Side-chain changes in a nanobody against a GyrI-like domain-containing protein

The target was a GyrI-like domain-containing protein from Intrasporangiaceae: MAGIEYVVKSLPPVRLVQTTGRVAHLSELGPTIGPAFQRLTGGLARAGVHVGPESLAWYDGDADGTTWGVGYPTSLETVDVEGAEVGDLPACERALTVVHRGSMATIGDAWRGLGEAVAARGLTGYGPCREVYLETPMDDPEAWVTELQQPVS

Starting nanobody, numbered sequentially along the chain: QVQLVESGGGSVQAGGSLRLSCAASGTLNDNYAVGWFRQAPGKEREGVAALGRYFSWTYYADSVKGRFTVSLDNAKNTVYLQMNSLKPEDTALYYCAAVDDYGSGLLRPESYDYWGQGTQVTVSA

In silico complex, binder last:
């Protein structure tokens, strides 16, 4: 917490080639999204669809649980790959953001710290929020750099 | 064990405001949620507002949107319900509830494991 910098940004609209799903409990997110992202990436590669290097996950909540998506920014309007779809994330005028440096094993601490920062500023968070994977060196998960982006009002 | 204690209830005239507090003692998982519920005589307990700790999202029953605000003070381990523009139909016993590793249906009583004793809110015409 000390030394962590929270930055207010606007977020652009983003079109994604992605896979989406739902979970009933937050503890299911990692075990569900990881395999789904691997299947998406493999399917896009086999189809010759060029993506990367940046990718992201997004999360939104409703009465039935948490909806999630994971994928890559794209200019495509459609995609013909099993399990993949093209979708859009809305622009956002204000989001509170933080950069997490470390493995995904500790990403939850960063989300909760961001939530505390939102509350401390008297703001209200809404979805979809974004988890942007800025640097993901192979075989060095402790060197990952991820930006968390929580839309606020 | 988690214990929840509500406070801030009372009597107020229609159009008035009250702020309820829910103080939590004990240990909650880092992925907890807290909800406010109410029960009027002869009616089922209904969800009013809820807040999840992880993504900082809030949920409201349609009947209270724009009038009630739920918030959290982590330093005091306390959840608040600010109730503005109160109406006689808001009269009820208000309960605070909590759950570890929250899931769907945060305005449903079945989603919660820990409950407070309730605090009475009475709104006069």
């Amino acid at each position: 917490m000390a030394g962590i910098e929270y930055v207010v940004k606007s977020l652009p609209p983003v079109r994604l080639v992605q896979t989406t799903g739902r979970v009933a409990h937050l503890s299911e997110l990692g075990p569900t999204i990881g395999p789904a992202f691997q299947r998406l990436t493999g399917g896009l590669a086999r189809a010759g669809v060029h993506v990367g290097p940046e990718s992201l996950a997004w999360y939104d909540g409703d009465a039935d649980g948490t909806t999630w998506g994971v994928g890559y920014p794209t200019s495509l309007e459609t995609v013909d790959v099993e399990g993949a779809e093209v979708g859009d994330l809305p622009a956002c005028e204000r989001a509170l953001t933080v950069v997490h440096r470390g493995s995904m094993a500790t990403i939850g601490d960063a989300w909760r710290g961001l939530g505390e920062a939102v509350a401390a500023r008297g703001l209200t968070g809404y979805g979809p929020c974004r988890e942007v994977y800025l640097e993901t060196p192979m075989d060095d998960p402790e060197a990952w750099v991820t930006e968390l982006q929580q839309p606020v009002s | 064990q988690v214990q929840l204690v509500e406070s801030g209830g009372g009597s107020v005239q229609a159009g008035g405001s009250l702020r309820l507090s829910c103080a939590a003692s004990g240990t909650l998982n880092d992925n907890y949620a807290v909800g406010w519920f109410r029960q009027a005589p002869g009616k089922e307990r209904e969800g009013v507002a809820a807040l999840g700790r992880y993504f900082s999202w809030t949920y409201y029953a349609d009947s209270v949107k724009g009038r009630f605000t739920v918030s959290l003070d982590n330093a005091k381990n306390t959840v608040y319900l600010q109730m503005n523009s109160l109406k006689p139909e808001d009269t009820a016993l208000y309960y605070c509830a909590a759950v570890d590793d929250y899931g769907s249906g945060l305005l449903r009583p079945e989603s919660y494991d820990y409950w407070g004793q309730g605090t009475q809110v009475t709104v006069s015409a």

Every structure and binding outcome described here came from computational prediction rather than measurement.

1. Y102A and S104D, made together in CDR3, were predicted to be strongly deleterious. In the starting binder, Tyr102 lay against target Leu26, while Ser104 only grazed target Ala24 and the Ala63 to Gly65 segment. The variant could not be placed reliably on the target. Lost packing or repulsion from target Asp64 may have contributed, but the two changes were not separated.

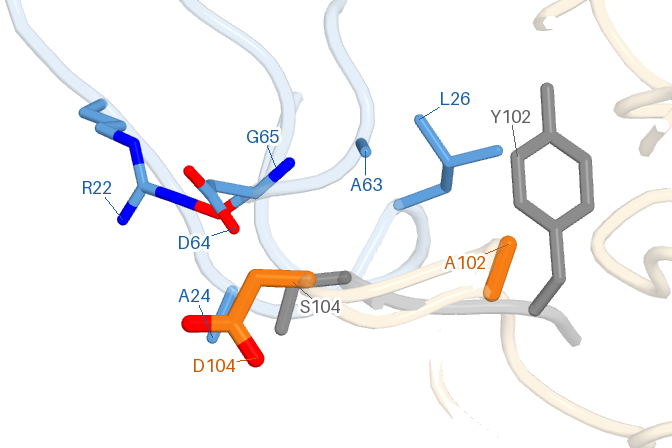
S104D and Y102A near target Leu26, Ala63 and Asp64, with old side chains gray, new ones orange and target residues blue. These views use one predicted model apiece and draw its polar contacts as dashes; the description keeps to bonds found in a majority of the models.

2. With F55M and Y102R, predicted binding was far weaker than for the parent sequence. Binder Phe55, in CDR2, had occupied a hydrophobic pocket formed by target Leu26, Leu29, Tyr59, Trp111 and Cys129. No dependable model of the new complex emerged. Removing two aromatic rings around target Leu26 was plausibly costly, although neither change could be blamed alone.

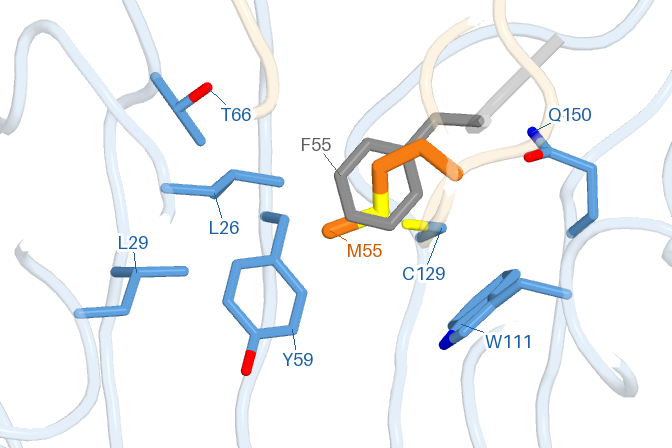
F55M among target Leu26, Leu29, Tyr59, Trp111 and Cys129.

3. The combination of D30N, N31P and G105R was predicted to destabilize the complex greatly. In CDR1, Asn30 still touched target Arg112, but Pro31 lost asparagine's hydrogen bond to that residue and its contact with target Leu26. Binder Arg105 rested against target Asp64, replacing glycine's backbone hydrogen bond to target Ala63. Binder Arg53 also lost its salt bridge to target Glu116, and new contacts elsewhere apparently did not compensate.

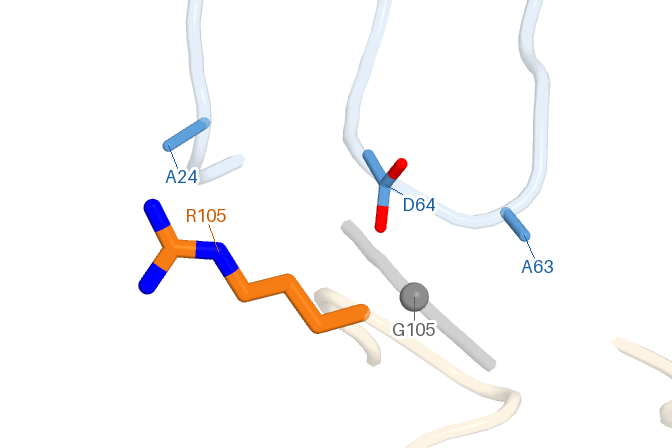
G105R beside target Ala24, Ala63 and Asp64.

4. A variant carrying N31V and S104K was predicted to bind worse. Valine, which has no polar side-chain group, kept neither Asn31's hydrogen bond to target Arg112 nor its contact with target Leu26. Binder Asp30 and Arg53 also disengaged from Arg112. The new lysine merely brushed target Asp64, forming no salt bridge to offset these losses.

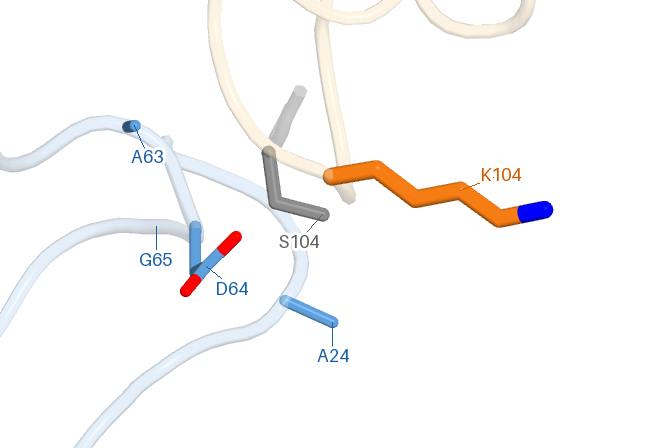
S104K near target Ala24, Asp64 and Gly65.

5. R53W, Y59L and D101N together were expected to reduce affinity sharply. In the parent sequence, Arg53 paired with target Glu116, Asp101 hydrogen-bonded to the backbone and side chain of target Ser27, and binder Tyr59 hardly reached target Gly61. The variant's placement was too uncertain to interpret, so disruption of these polar anchors remained only a possible cause.

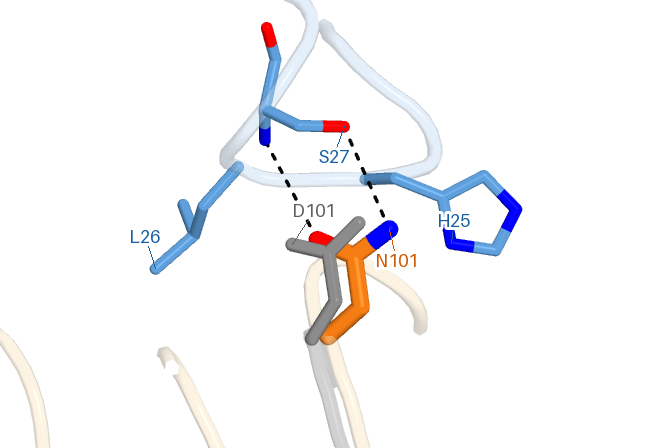
D101N beside target His25, Leu26 and Ser27.

6. D30S, R53T and W57F were predicted to be roughly neutral as a set, and were not kept. Binder Ser30 still met target Arg112, and Phe57 covered the same surface as tryptophan, including target Tyr59, Tyr126 and Cys129. Binder Thr53 gave up the salt bridge to target Glu116, and Ser56 lost its backbone bond to target Gly125. New contacts with target Asp62 and Ala63 may have balanced these losses.

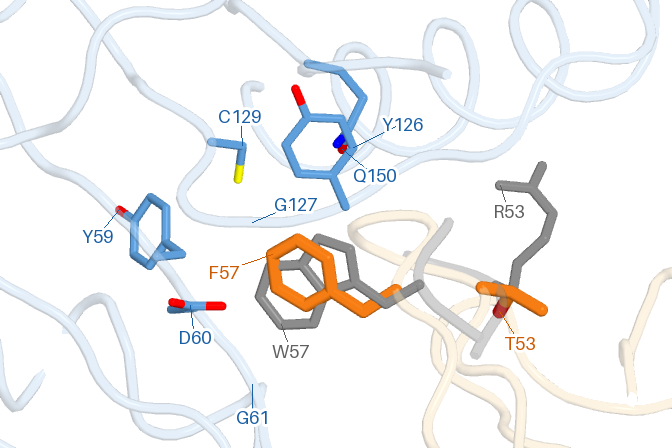
W57F and R53T, shown with target Tyr59, Asp60, Tyr126 and Cys129.

7. On its own, S56T made predicted binding weaker. Threonine at this CDR2 position touched target Gly115, while serine's backbone hydrogen bond to target Gly125 disappeared. Threonine branches right beside the backbone, so it may have shifted the loop without reaching far enough to gain much in return.

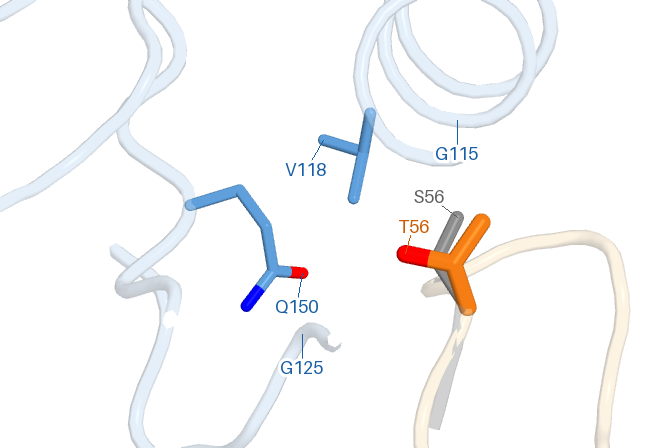
S56T near target Gly115, Val118 and Gly125.

8. The single change F55D was predicted to be severely deleterious. It replaced the ring lying against target Leu26, Leu29, Tyr59, Trp111 and Cys129 with a short, charged side chain, and no credible bound arrangement was found. Burying a carboxylate costs it its surrounding water, and this pocket probably offered little to repay that.

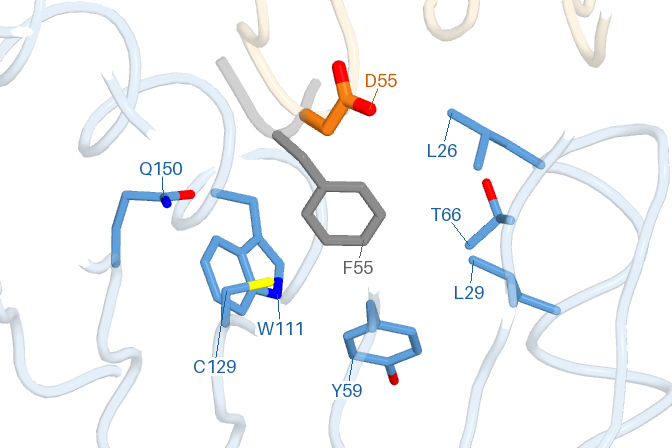
F55D among target Leu26, Tyr59, Trp111 and Cys129.

9. Y54R left predicted binding about the same and was not carried forward. Binder Tyr54 had contacted target Leu26, Gly108, Trp111 and Arg112, whereas arginine retained only Leu26. Binder Asn31 lost its hydrogen bond to target Arg112, and binder Tyr59 settled against target Gly61. The contacts did not explain why so much loss was tolerated.

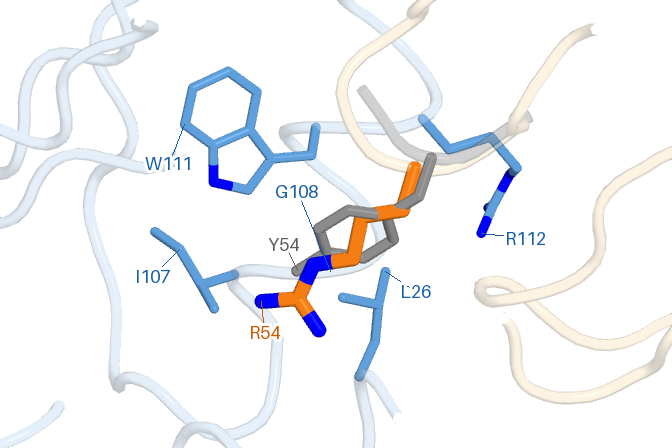
Y54R near target Leu26, Gly108, Trp111 and Arg112.

10. S56H was predicted to stabilize the complex, and this variant became the parent sequence. Like threonine, histidine gave up the backbone bond to target Gly125, but it reached both Gly115 and Glu116 on the target helix. Neighbouring binder Trp57 gained contact with Gly125 and a hydrogen bond to target Gln150, although Phe55 left target Leu29. Histidine's longer reach and the improved seating of Trp57 probably outweighed the losses.

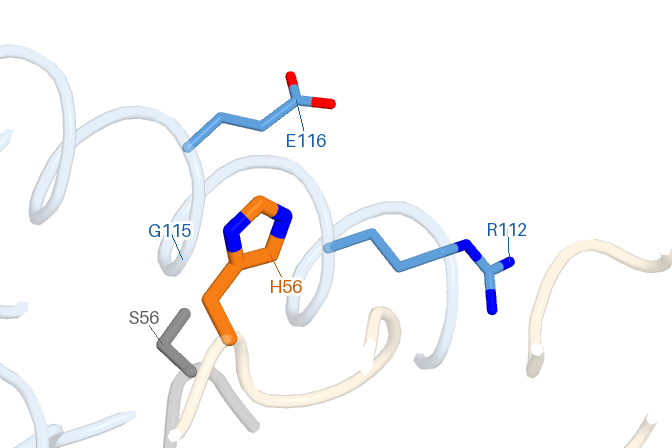
S56H beside target Arg112, Gly115 and Glu116.

11. Adding Y32F and L106F was expected to reduce affinity. Binder position 32 had no persistent target contact with either ring, and Phe106 only skimmed target Asp62. Binder Phe55 regained target Leu29, but Asp30's packing and Asn31's hydrogen bond with target Arg112 were lost, as was Arg53's salt bridge to target Glu116. This suggested an indirect effect on loop positioning.

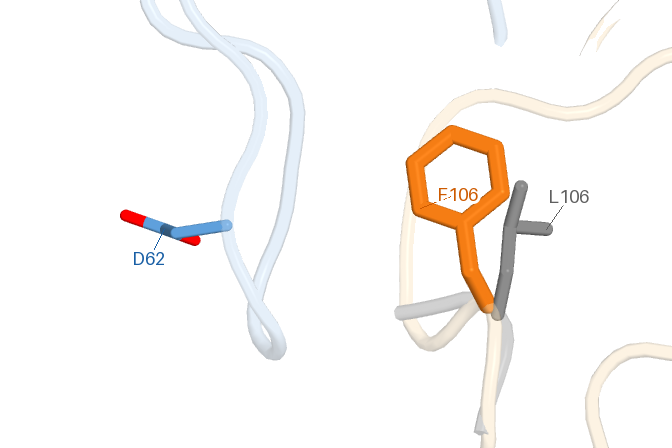
L106F near target Asp62.

12. With D30W, H56A and D101S, the nanobody was predicted to bind far worse. In the parent sequence, Asp30 formed a salt bridge with target Arg112, His56 lay along the target helix, and Asp101 hydrogen-bonded to target His25, Leu26 and Ser27. The variant yielded no trustworthy complex. Because all three CDRs changed at once, the damage could not be assigned to one position.

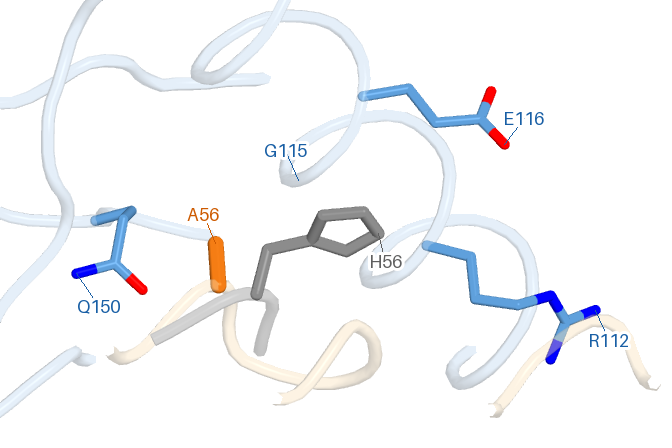
H56A near target Arg112, Gly115 and Glu116.

13. F55W with R108K was predicted to be beneficial, and both entered the parent sequence. The larger ring kept target Tyr59, Trp111 and Cys129 and also reached Leu26, Leu29 and Thr66. In CDR3, Lys108 formed a salt bridge with target Asp64, which arginine had scarcely touched. Either fuller packing or the new charge pair could have accounted for the gain, which came despite framework Asn74 losing its hydrogen bond to target Glu116.

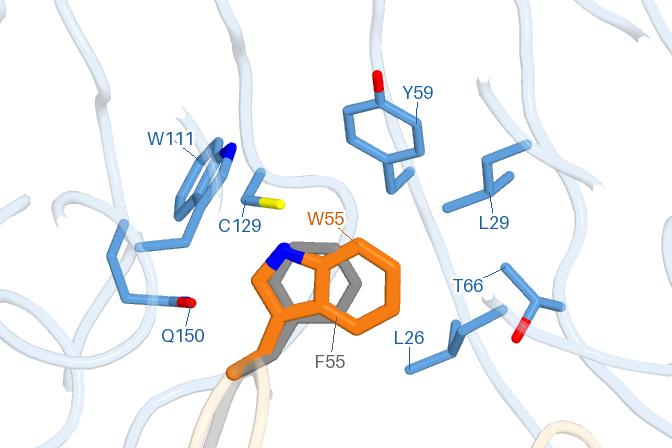
F55W among target Leu26, Leu29, Tyr59, Thr66 and Trp111.

14. W55F, Y102T and L106F made predicted binding stronger, giving a new parent sequence. The restored Phe55 touched only target Tyr59, Trp111 and Cys129, and Thr102 surrendered tyrosine's packing and backbone bond with target Leu26. However, binder Phe106 lay against target Ala63 and bonded to its backbone, Gly103 bonded to the backbone of target Ala24, and Asn74 regained target Glu116. A reseated CDR3 may explain the gain. L106F had also appeared in the weaker variant 11, so it could not be credited alone.

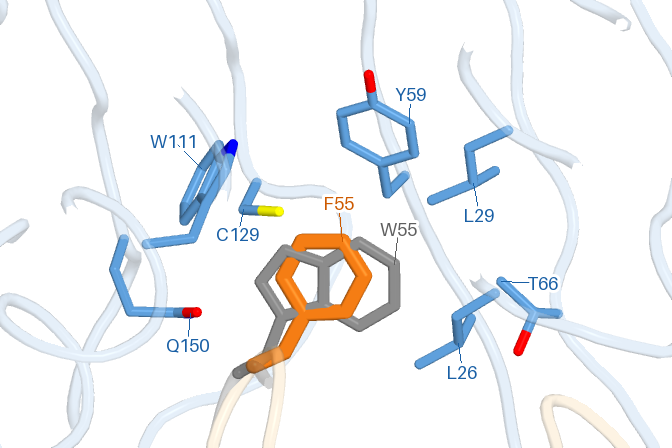
W55F among target Leu26, Tyr59, Trp111 and Cys129.

15. D30E and D101N together were predicted to destabilize the complex greatly. Binder Glu30 formed a salt bridge with target Arg112, and Asn101 still hydrogen-bonded to target Leu26 and Ser27 but no longer rested on His25. Binder Asn31, His56 and Trp57 lost contact with target Leu26, Ala119 and Gly125, respectively, while other contacts appeared. These mixed shifts did not readily explain so large a drop, although neutral asparagine generally accepts hydrogen bonds less strongly than aspartate.

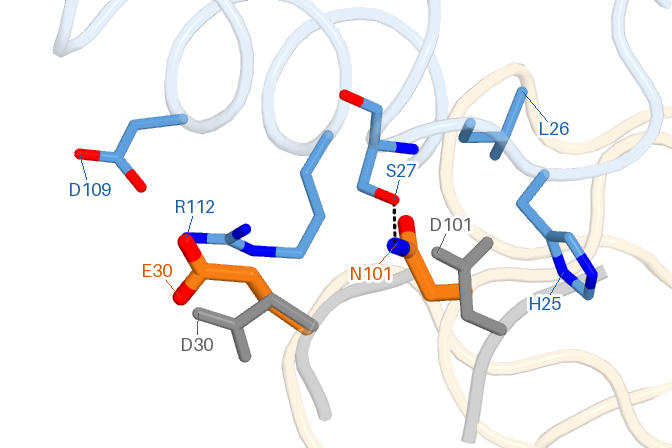
D101N and D30E, shown with target His25, Leu26, Ser27, Asp109 and Arg112.

The best design was variant 14, which carried S56H, Y102T, L106F and R108K. It was predicted to bind far better than the starting nanobody, with a confidently modelled interface.

Final sequence: QVQLVESGGGSVQAGGSLRLSCAASGTLNDNYAVGWFRQAPGKEREGVAALGRYFHWTYYADSVKGRFTVSLDNAKNTVYLQMNSLKPEDTALYYCAAVDDTGSGFLKPESYDYWGQGTQVTVSA

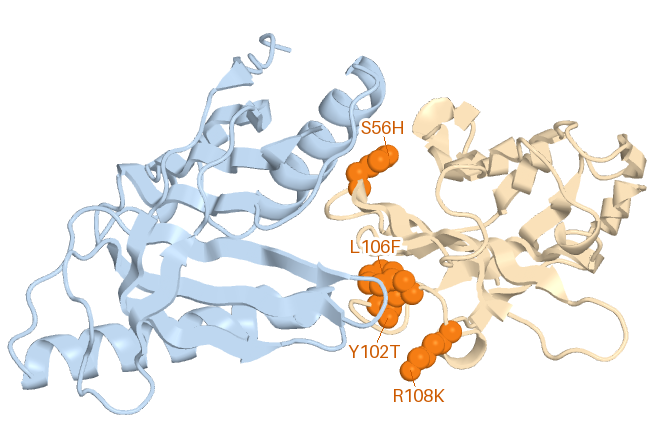
The final complex, with the target pale blue, the binder pale orange and side chains that differ from the start as orange spheres.

Overall, the predictions favored an aromatic core in CDR2. Binder position 55 suited phenylalanine or tryptophan against target Tyr59, Trp111 and Cys129, and position 57 suited an aromatic ring beside target Tyr126 and Gly127. Histidine at 56, facing the target helix, outperformed serine, while position 54 tolerated arginine.

Around that core, the favored designs kept polar anchors: binder Asp30 and Asn31 at target Arg112, Arg53 at target Glu116, and Asp101 at target His25 to Ser27. Asp30 and Arg53 were replaceable in one combination, whereas every variant altering Asn31 or Asp101 fared worse, though always alongside other changes. In CDR3, the best model used Gly103, Gly105 and Phe106 for backbone hydrogen bonds to target Ala24, Ala63, Asp64 and Thr66. The clearest things to avoid, each predicted from a single change, were aspartate in the pocket at 55 and threonine at 56.